User: What surface does this minibinder cover on uracil phosphoribosyltransferase from Mycoplasmoides gallisepticum?

Target: MKNFIFNHPLISDKLSKMRDVNTGYNFFKQLLTEITTLMMYEVGKGYELEEISVTTPLATTKAHKLKHNFVIVPILRAGLGMVDGVHNVIPTARVGHIGLYRDEKTFQPVEYYSKFPQTMDDGHVIVLDPMLATGASVIKAISLVKNIQPKKPRSIKFMGLLGAPEGLKALNQAHPDVDVYLACLDEKLNDKNYIYPGLGDAGDRIFGTK

Starting binder: DIMKEFIKELGKWVKFMLKKLRTEEGIQALKKDAIEILRLEARNEGINFEDYKEELEKVLDKAIEEHKEELRRQ

Predicted structure:
């Protein structure tokens, strides 16, 4: 497994603005999109290329393109806020859908609905959630992605904005084969399982609700 | 029509989730999420989202009204 915690001035600067309680939802969403796009530079480092021919105004020459298809799987609701950031650099990435609810007896996330594009088969999957708090929803979403039959994804990575040590540990234990990318690892979960010092409720801040 | 079939499935999901919601804020958040999911599915298929947005909104508004009516009876 690989845990990559960013330490980049441009990301740190933007993240500080997202934390600011006075940042409104339009600017918050813009910053999340920008950070997600910047993180894709690191997330994408290992992906295979294939050789192609490109005709420029001056010549036909050898060039390269990404070899495999991409699927992004945003976890409801806040993960939707990261989709545009990935599309800025991989516009052909298709979006997988997972509907989850919390079981009233076990308090665990349970699949109600999933729909994955055919490009998921033998493709690179990136699961998106800006907040890796307890890890429960992320762990379940990755399990659903791994259980697609008959073939499985070529790779699965998780990309988030903020994580807590508790959620990172849980994710590493449940899915040791999944690389994790976070813009920042915060101190802890608080008593309500929010990331501390965090930035509040990411869904509310992305979409201007509540 | 693949988008109309998708709208039917999305409508079923919304009806299921509505049973867990009692506040206007939660209900409107679910509606916004459903609309965004449709936009992303249209993008997957290379289809014009705007051609189907209104149809989805009608399905969602009907489901929400039925849910609110059930809450008033309780």
């Amino acid at each position: 497994m690989k845990n990559f915690i960013f330490n980049h001035p441009l990301i740190s600067d933007k993240l500080s603005k997202m934390r600011d309680v006075n940042t409104g939802y339009n600017f918050f969403k813009q910053l999340l999109t920008e950070i997600t796009t910047l993180m894709m530079y690191e997330v994408g480092k290992g992906y295979e290329l294939e050789e192609i021919s490109v005709t420029t105004p001056l010549a036909t020459t050898k060039a390269h393109k990404l070899k495999h298809n991409f699927v992004i799987v945003p976890i409801l609701r806040a993960g939707l806020g990261m989709v545009d950031g990935v599309h800025n650099v991989i516009p052909t990435a298709r979006v997988g859908h997972i509907g989850l609810y919390r079981d009233e007896k076990t308090f665990q996330p349970v699949e109600y609905y999933s729909k994955f594009p055919q490009t998921m088969d033998d493709g690179h999957v990136i699961v998106l959630d800006p907040m890796l708090a307890t890890g429960a929803s992320v762990i379940k979403a990755i399990s659903l992605v791994k259980n697609i039959q008959p073939k499985k994804p070529r790779s699965i990575k998780f990309m988030g904005l903020l994580g807590a040590p508790e959620g990172l540990k849980a994710l590493n234990q449940a899915h040791p084969d999944v690389d994790v990318y976070l813009a920042c690892l915060d101190e802890k979960l608080n008593d309500k399982n929010y990331i501390y010092p965090g930035l509040g409720d990411a869904g509310d801040r992305i979409f201007g609700t509540k | 029509d693949i988008m109309k079939e998708f709208i039917k499935e999305l409508g079923k999901w919304v009806k299921f989730m509505l049973k867990k919601l009692r506040t206007e804020e939660g209900i409107q958040a679910l509606k916004k999420d459903a609309i965004e999911i449709l936009r992303l599915e249209a993008r997957n298929e290379g289809i014009n989202f705007e051609d189907y947005k209104e149809e989805l909104e009608k399905v969602l508004d009907k489901a929400i009204e039925e849910h609110k009516e059930e809450l008033r009876r309780q």

Model: It covers several strands and their neighboring helices and loops. The binder's first helix lies against target L76, Y101, Y112 and K115, while its second runs from target R77 and L80 across V83, V95 and H97 to H87 and R94. All structures and changes in binding here are computed, with no measurement to confirm them. Each round is compared with the parent, the best design so far.

User: What does W13I do?

Model: It is computed to be neutral, so the parent stays. In the first helix, tryptophan rests against target L76 and Y112. Isoleucine keeps Y112 and exchanges L76 for Y113, apparently an even trade.

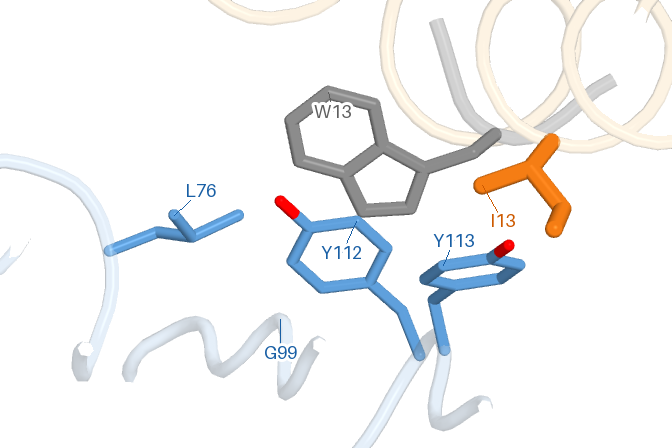
W13I beside target L76, Y112 and Y113, with the old side chain gray, the new one orange and target residues blue. Here and below, any dashes link polar atoms that lie close in one sampled model; the text goes by what most predictions agree on, which may be fewer bonds.

User: And W13M+F16S?

Model: This pair is computed to be unfavorable and is dropped. The two binder rings cover target L76, Y101 and Y112 in the parent, but the variant cannot be placed reliably. Lost aromatic surface is a plausible cause, though neither replacement can be singled out.

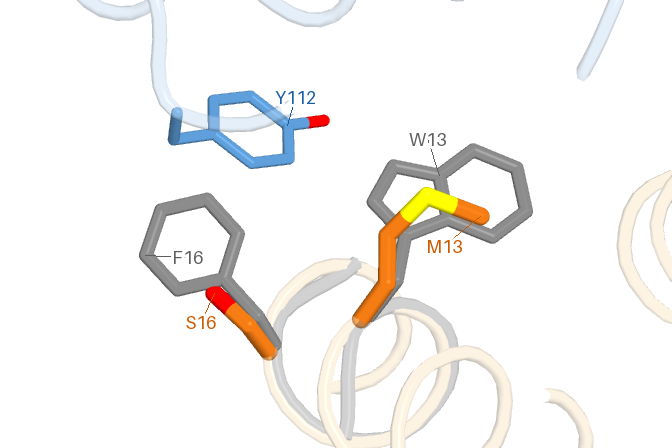
W13M+F16S near target Y112, with the old binder superimposed on the new pose.

User: What about E45D?

Model: Predicted binding is essentially unchanged, and E45 stays. This second-helix glutamate only grazes target R94, so the shorter aspartate, which has no consistent partner, probably gives up little.

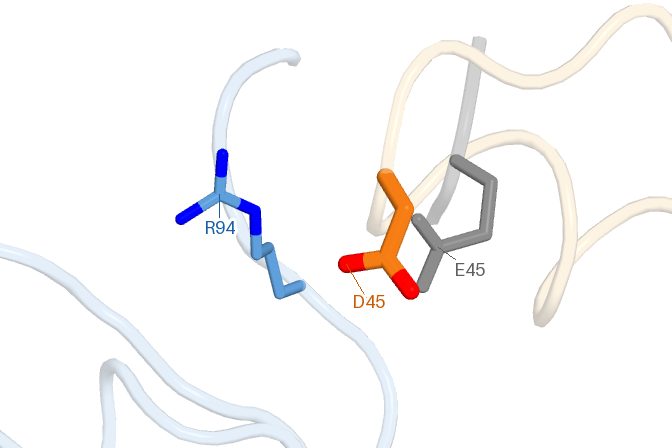
E45D beside target R94.

User: How does F16V+L40H fare?

Model: The round is computed to be neutral, and neither replacement is kept. Valine still meets target Y101 and Y112. In the second helix, histidine retains leucine's contacts with target V83 and V95 and adds packing and a hydrogen bond to H97. Meanwhile, binder R39 and E41 lose their salt bridges to target D84 and K115, so gains and losses may cancel.

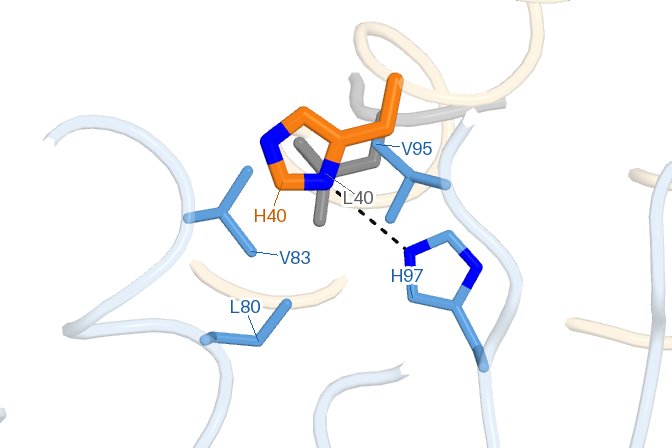
L40H among target L80, V83, V95 and H97.

User: What happens with E41Q?

Model: It makes no appreciable computed difference, leaving the parent in place. Glutamine still lies against target K115 but lacks the charge for glutamate's salt bridge, suggesting that this ion pair contributes little overall.

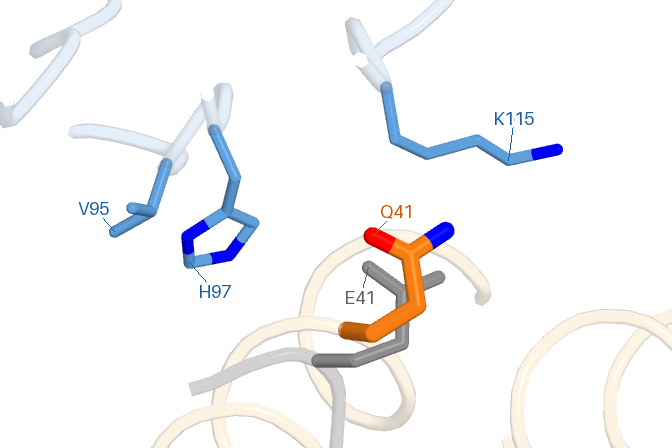
E41Q with target V95, H97 and K115.

User: And Q28K?

Model: This too is computed to be neutral and is not adopted. Neither side chain at this second-helix position engages the target consistently, so the added charge has no evident partner.

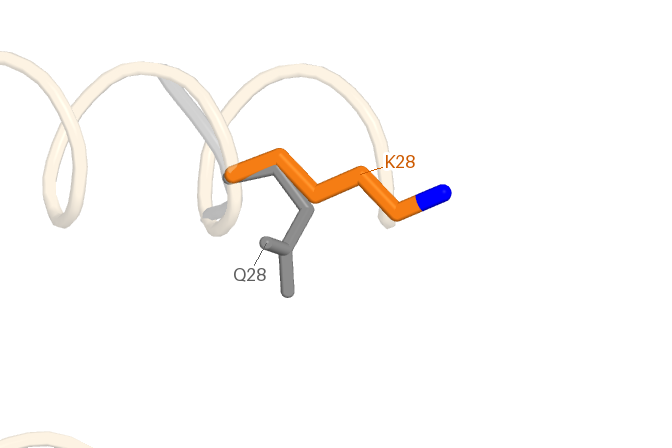
Q28K with the old binder overlaid on the new pose and no target residue near enough to draw.

User: What does L40I do?

Model: It is computed to be unfavorable, so leucine stays. Isoleucine still touches target V83 and V95, but the binder shifts, separating its F6, W13 and F16 from target K115, Y112 and Y101, respectively. Branching next to the backbone may fit this helical site poorly, despite the similar size and hydrophobicity.

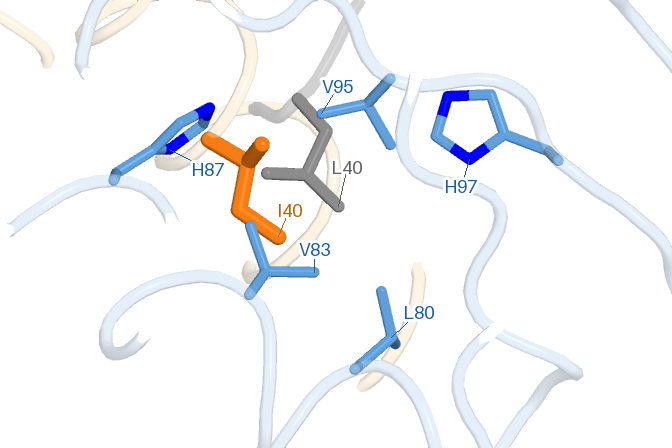
L40I among target V83, H87, V95 and H97.

User: What about L40H+E41Q?

Model: The combination is computed to be strongly favorable and becomes the parent. Histidine again keeps target V83 and V95 while packing against and hydrogen bonding to H97. Its flat, partly polar ring seems suited to that mixed patch. Binder Q41 gives up the glutamate's contact with target K115.

Neither replacement earns sole credit, since E41Q alone and F16V+L40H are both neutral. The two may cooperate, or F16V may mask a benefit of histidine.

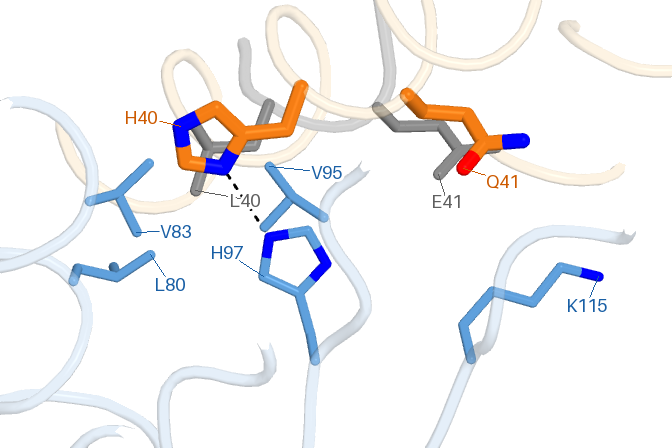
L40H+E41Q with target V83, V95, H97 and K115.

User: How does W13F fare on this parent?

Model: Its computed effect is neutral, and W13 remains. Tryptophan now contacts target L76, R77, Y112 and Y113, with a hydrogen bond to Y112. Phenylalanine loses that bond and R77, but the remaining packing appears sufficient.

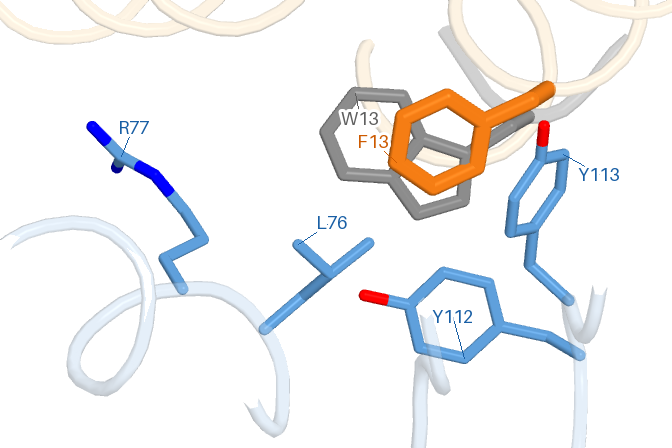
W13F among target L76, R77, Y112 and Y113.

User: And M17E?

Model: M17E is computed to be favorable and is carried forward. Methionine in the first helix only brushes target R77 and Y112, whereas glutamate accepts a hydrogen bond from Y112. Turning a marginal contact into a defined polar one likely explains the gain.

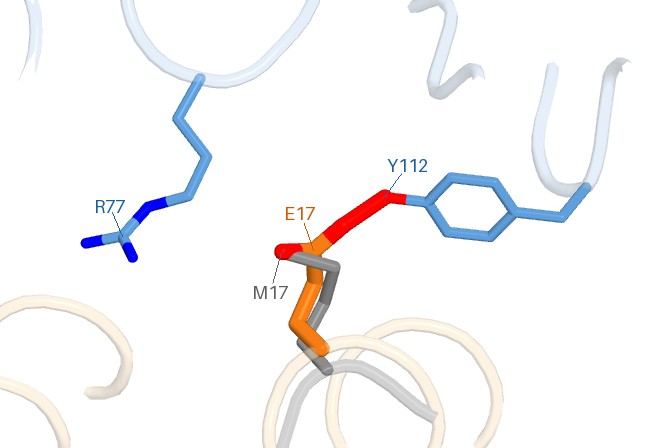
M17E beside target R77 and Y112.

User: What happens with F16P?

Model: The prediction is unfavorable, so F16 stays. Phenylalanine spans target Y101 and Y112, while proline reaches only Y112, and binder E9 loses contact with target K115. Proline also lacks the backbone hydrogen bond donor a helix uses, so it may distort the first helix.

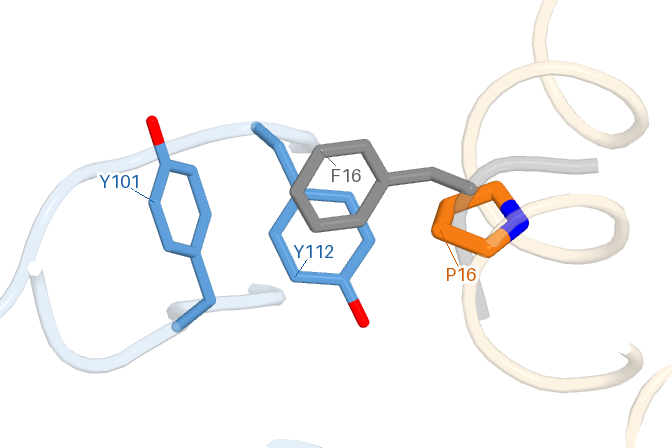
F16P beside target Y101 and Y112.

User: What does H40S do?

Model: It is computed to be strongly unfavorable and is discarded. Serine keeps target V95 but loses V83 and H97, including the hydrogen bond. Nearby, binder R43 loses its packing against target H87 and its bond to the P91 backbone. Polarity alone seems insufficient without the bulk to span this patch.

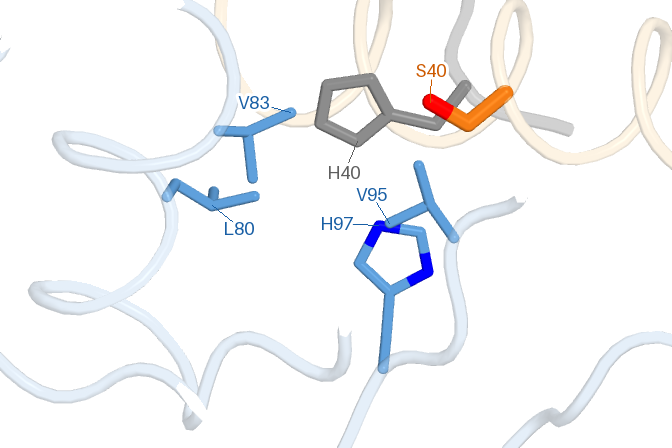
H40S among target L80, V83, V95 and H97.

User: How about W13F+F16I?

Model: Together they are computed to be neutral, and the parent stands. F13 again loses target R77 and the Y112 hydrogen bond, and I16 keeps Y112 but not Y101. Binder E9 gains a salt bridge to target K115, which may compensate. Since losing Y101 is tolerated here, proline's penalty may owe more to its backbone.

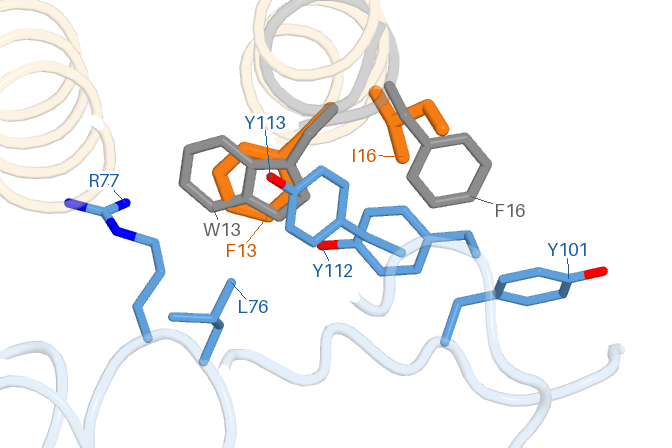
W13F+F16I with target L76, R77, Y101, Y112 and Y113.

User: And R43Q+N44K?

Model: This round is computed to be strongly unfavorable, and both are dropped. In the second helix, R43 hydrogen bonds to target H87 and the P91 backbone, whereas glutamine merely skims R94. K44 keeps asparagine's backbone bond to target R94 but loses the bond to the V95 backbone, reaching Q118 and T119 instead. The binder shifts, suggesting that the lost bonds help position it, though the two effects cannot be separated.

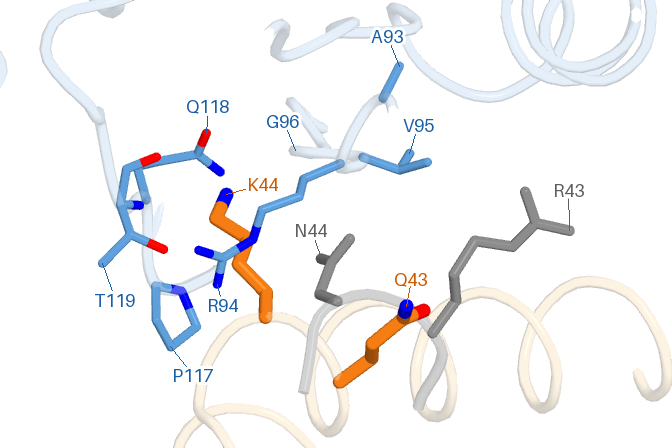
R43Q+N44K near target R94, V95, P117, Q118 and T119.

User: What about L10M?

Model: It is computed to be favorable and joins the parent. Both side chains make only glancing contact from the first helix to target Y113, which does not explain the result. The benefit may be indirect, as binder Q41 gains a hydrogen bond to target Y113, and binder I2 and E45 engage target Q118.

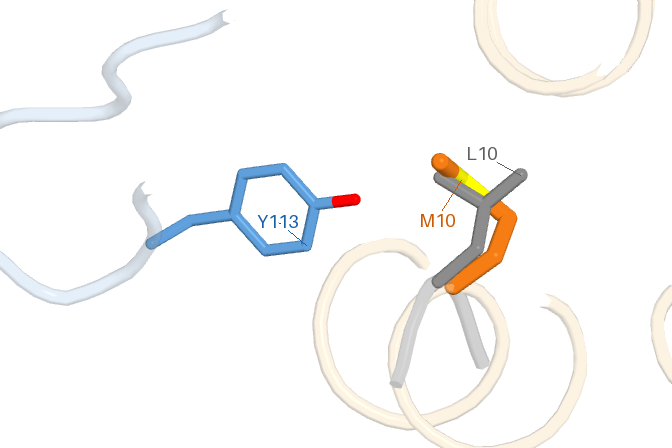
L10M beside target Y113.

User: How does E25R fare?

Model: The computed effect is strongly unfavorable, so E25 stays. This second-helix glutamate has no lasting contact, while arginine reaches target Y25 and G208. However, binder I2 loses target Q118, and binder F6 and E9 lose target K115. The new contacts or the reversed charge may unseat the first helix.

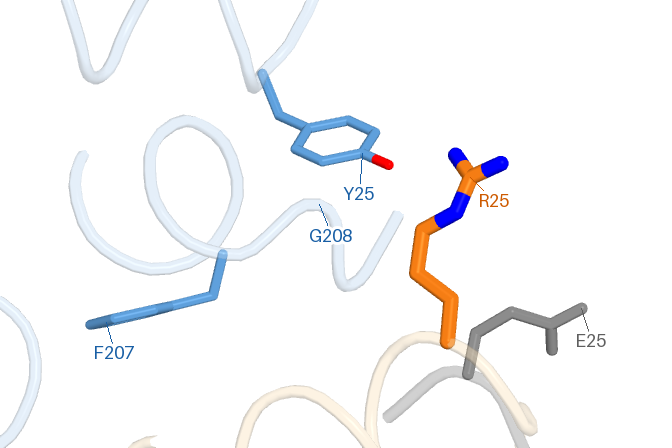
E25R with target Y25, F207 and G208.

User: What happens with E9D+M10L?

Model: The pair is computed to be neutral and is not kept. Aspartate retains contact with target K115 and adds a salt bridge, while leucine, like methionine, hardly reaches target Y113. Binder Q41 loses its bond to that tyrosine. The salt bridge may offset the reversal of L10M, but E9D is not tested alone.

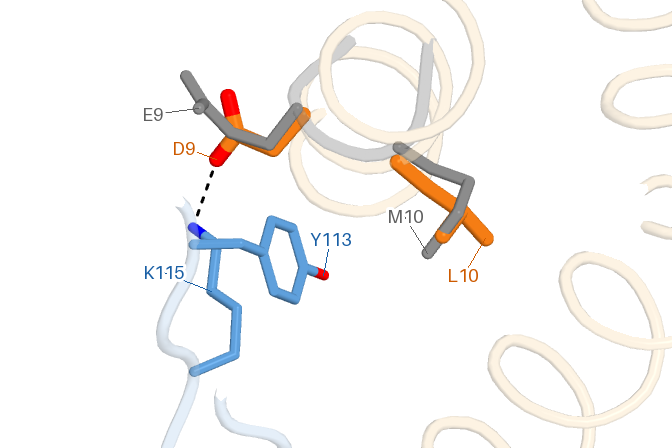
E9D+M10L beside target Y113 and K115.

User: And N44D?

Model: It is computed to be unfavorable, and asparagine remains. Aspartate makes the same contacts with target R94, V95 and P117, so these offer no explanation. Elsewhere, binder I2 and F6 come away from target Q118 and K115. A charge beside the target backbone may be costly to strip of water.

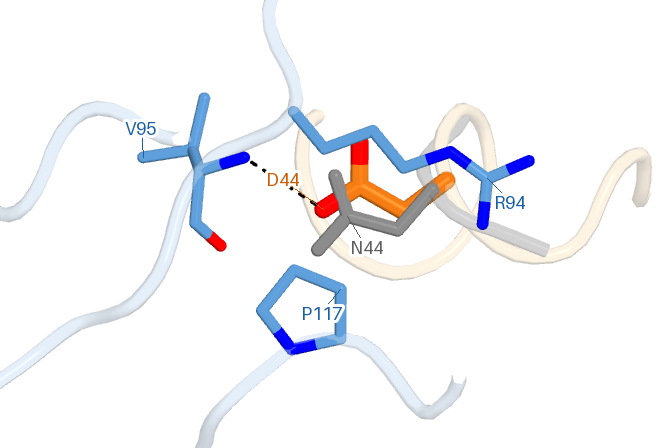
N44D with target R94, V95 and P117.

User: Which design comes out best overall?

Model: The one carrying L10M+M17E+L40H+E41Q, which is computed to be strongly favorable relative to the start and has a confidently modelled interface.

Its sequence: DIMKEFIKEMGKWVKFELKKLRTEEGIQALKKDAIEILRHQARNEGINFEDYKEELEKVLDKAIEEHKEELRRQ

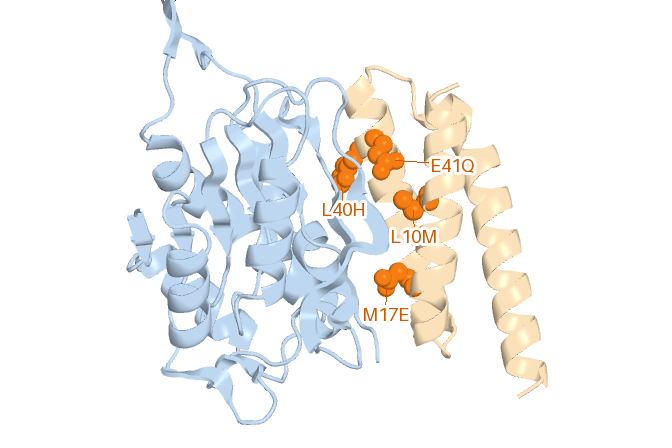
The whole final complex, with the target pale blue, the binder pale orange and side chains that differ from the start as orange spheres.

User: What does this target want from a binder?

Model: On the second helix, the predictions favor histidine at 40 against target V83, V95 and H97, paired with glutamine at 41. They also favor keeping binder R43 and N44 for hydrogen bonds to target H87, P91, R94 and V95. Binder D33 pairs with target R77, and binder I37 covers target L76, L80 and H97, though neither is varied.

On the first helix, they favor hydrophobic side chains at 13 and 16 against the target's tyrosines, with some latitude in shape, plus methionine at 10 and glutamate at 17 to bond with target Y112. They disfavor serine or isoleucine at 40, proline at 16, arginine at 25, aspartate at 44, and the pairs W13M+F16S and R43Q+N44K.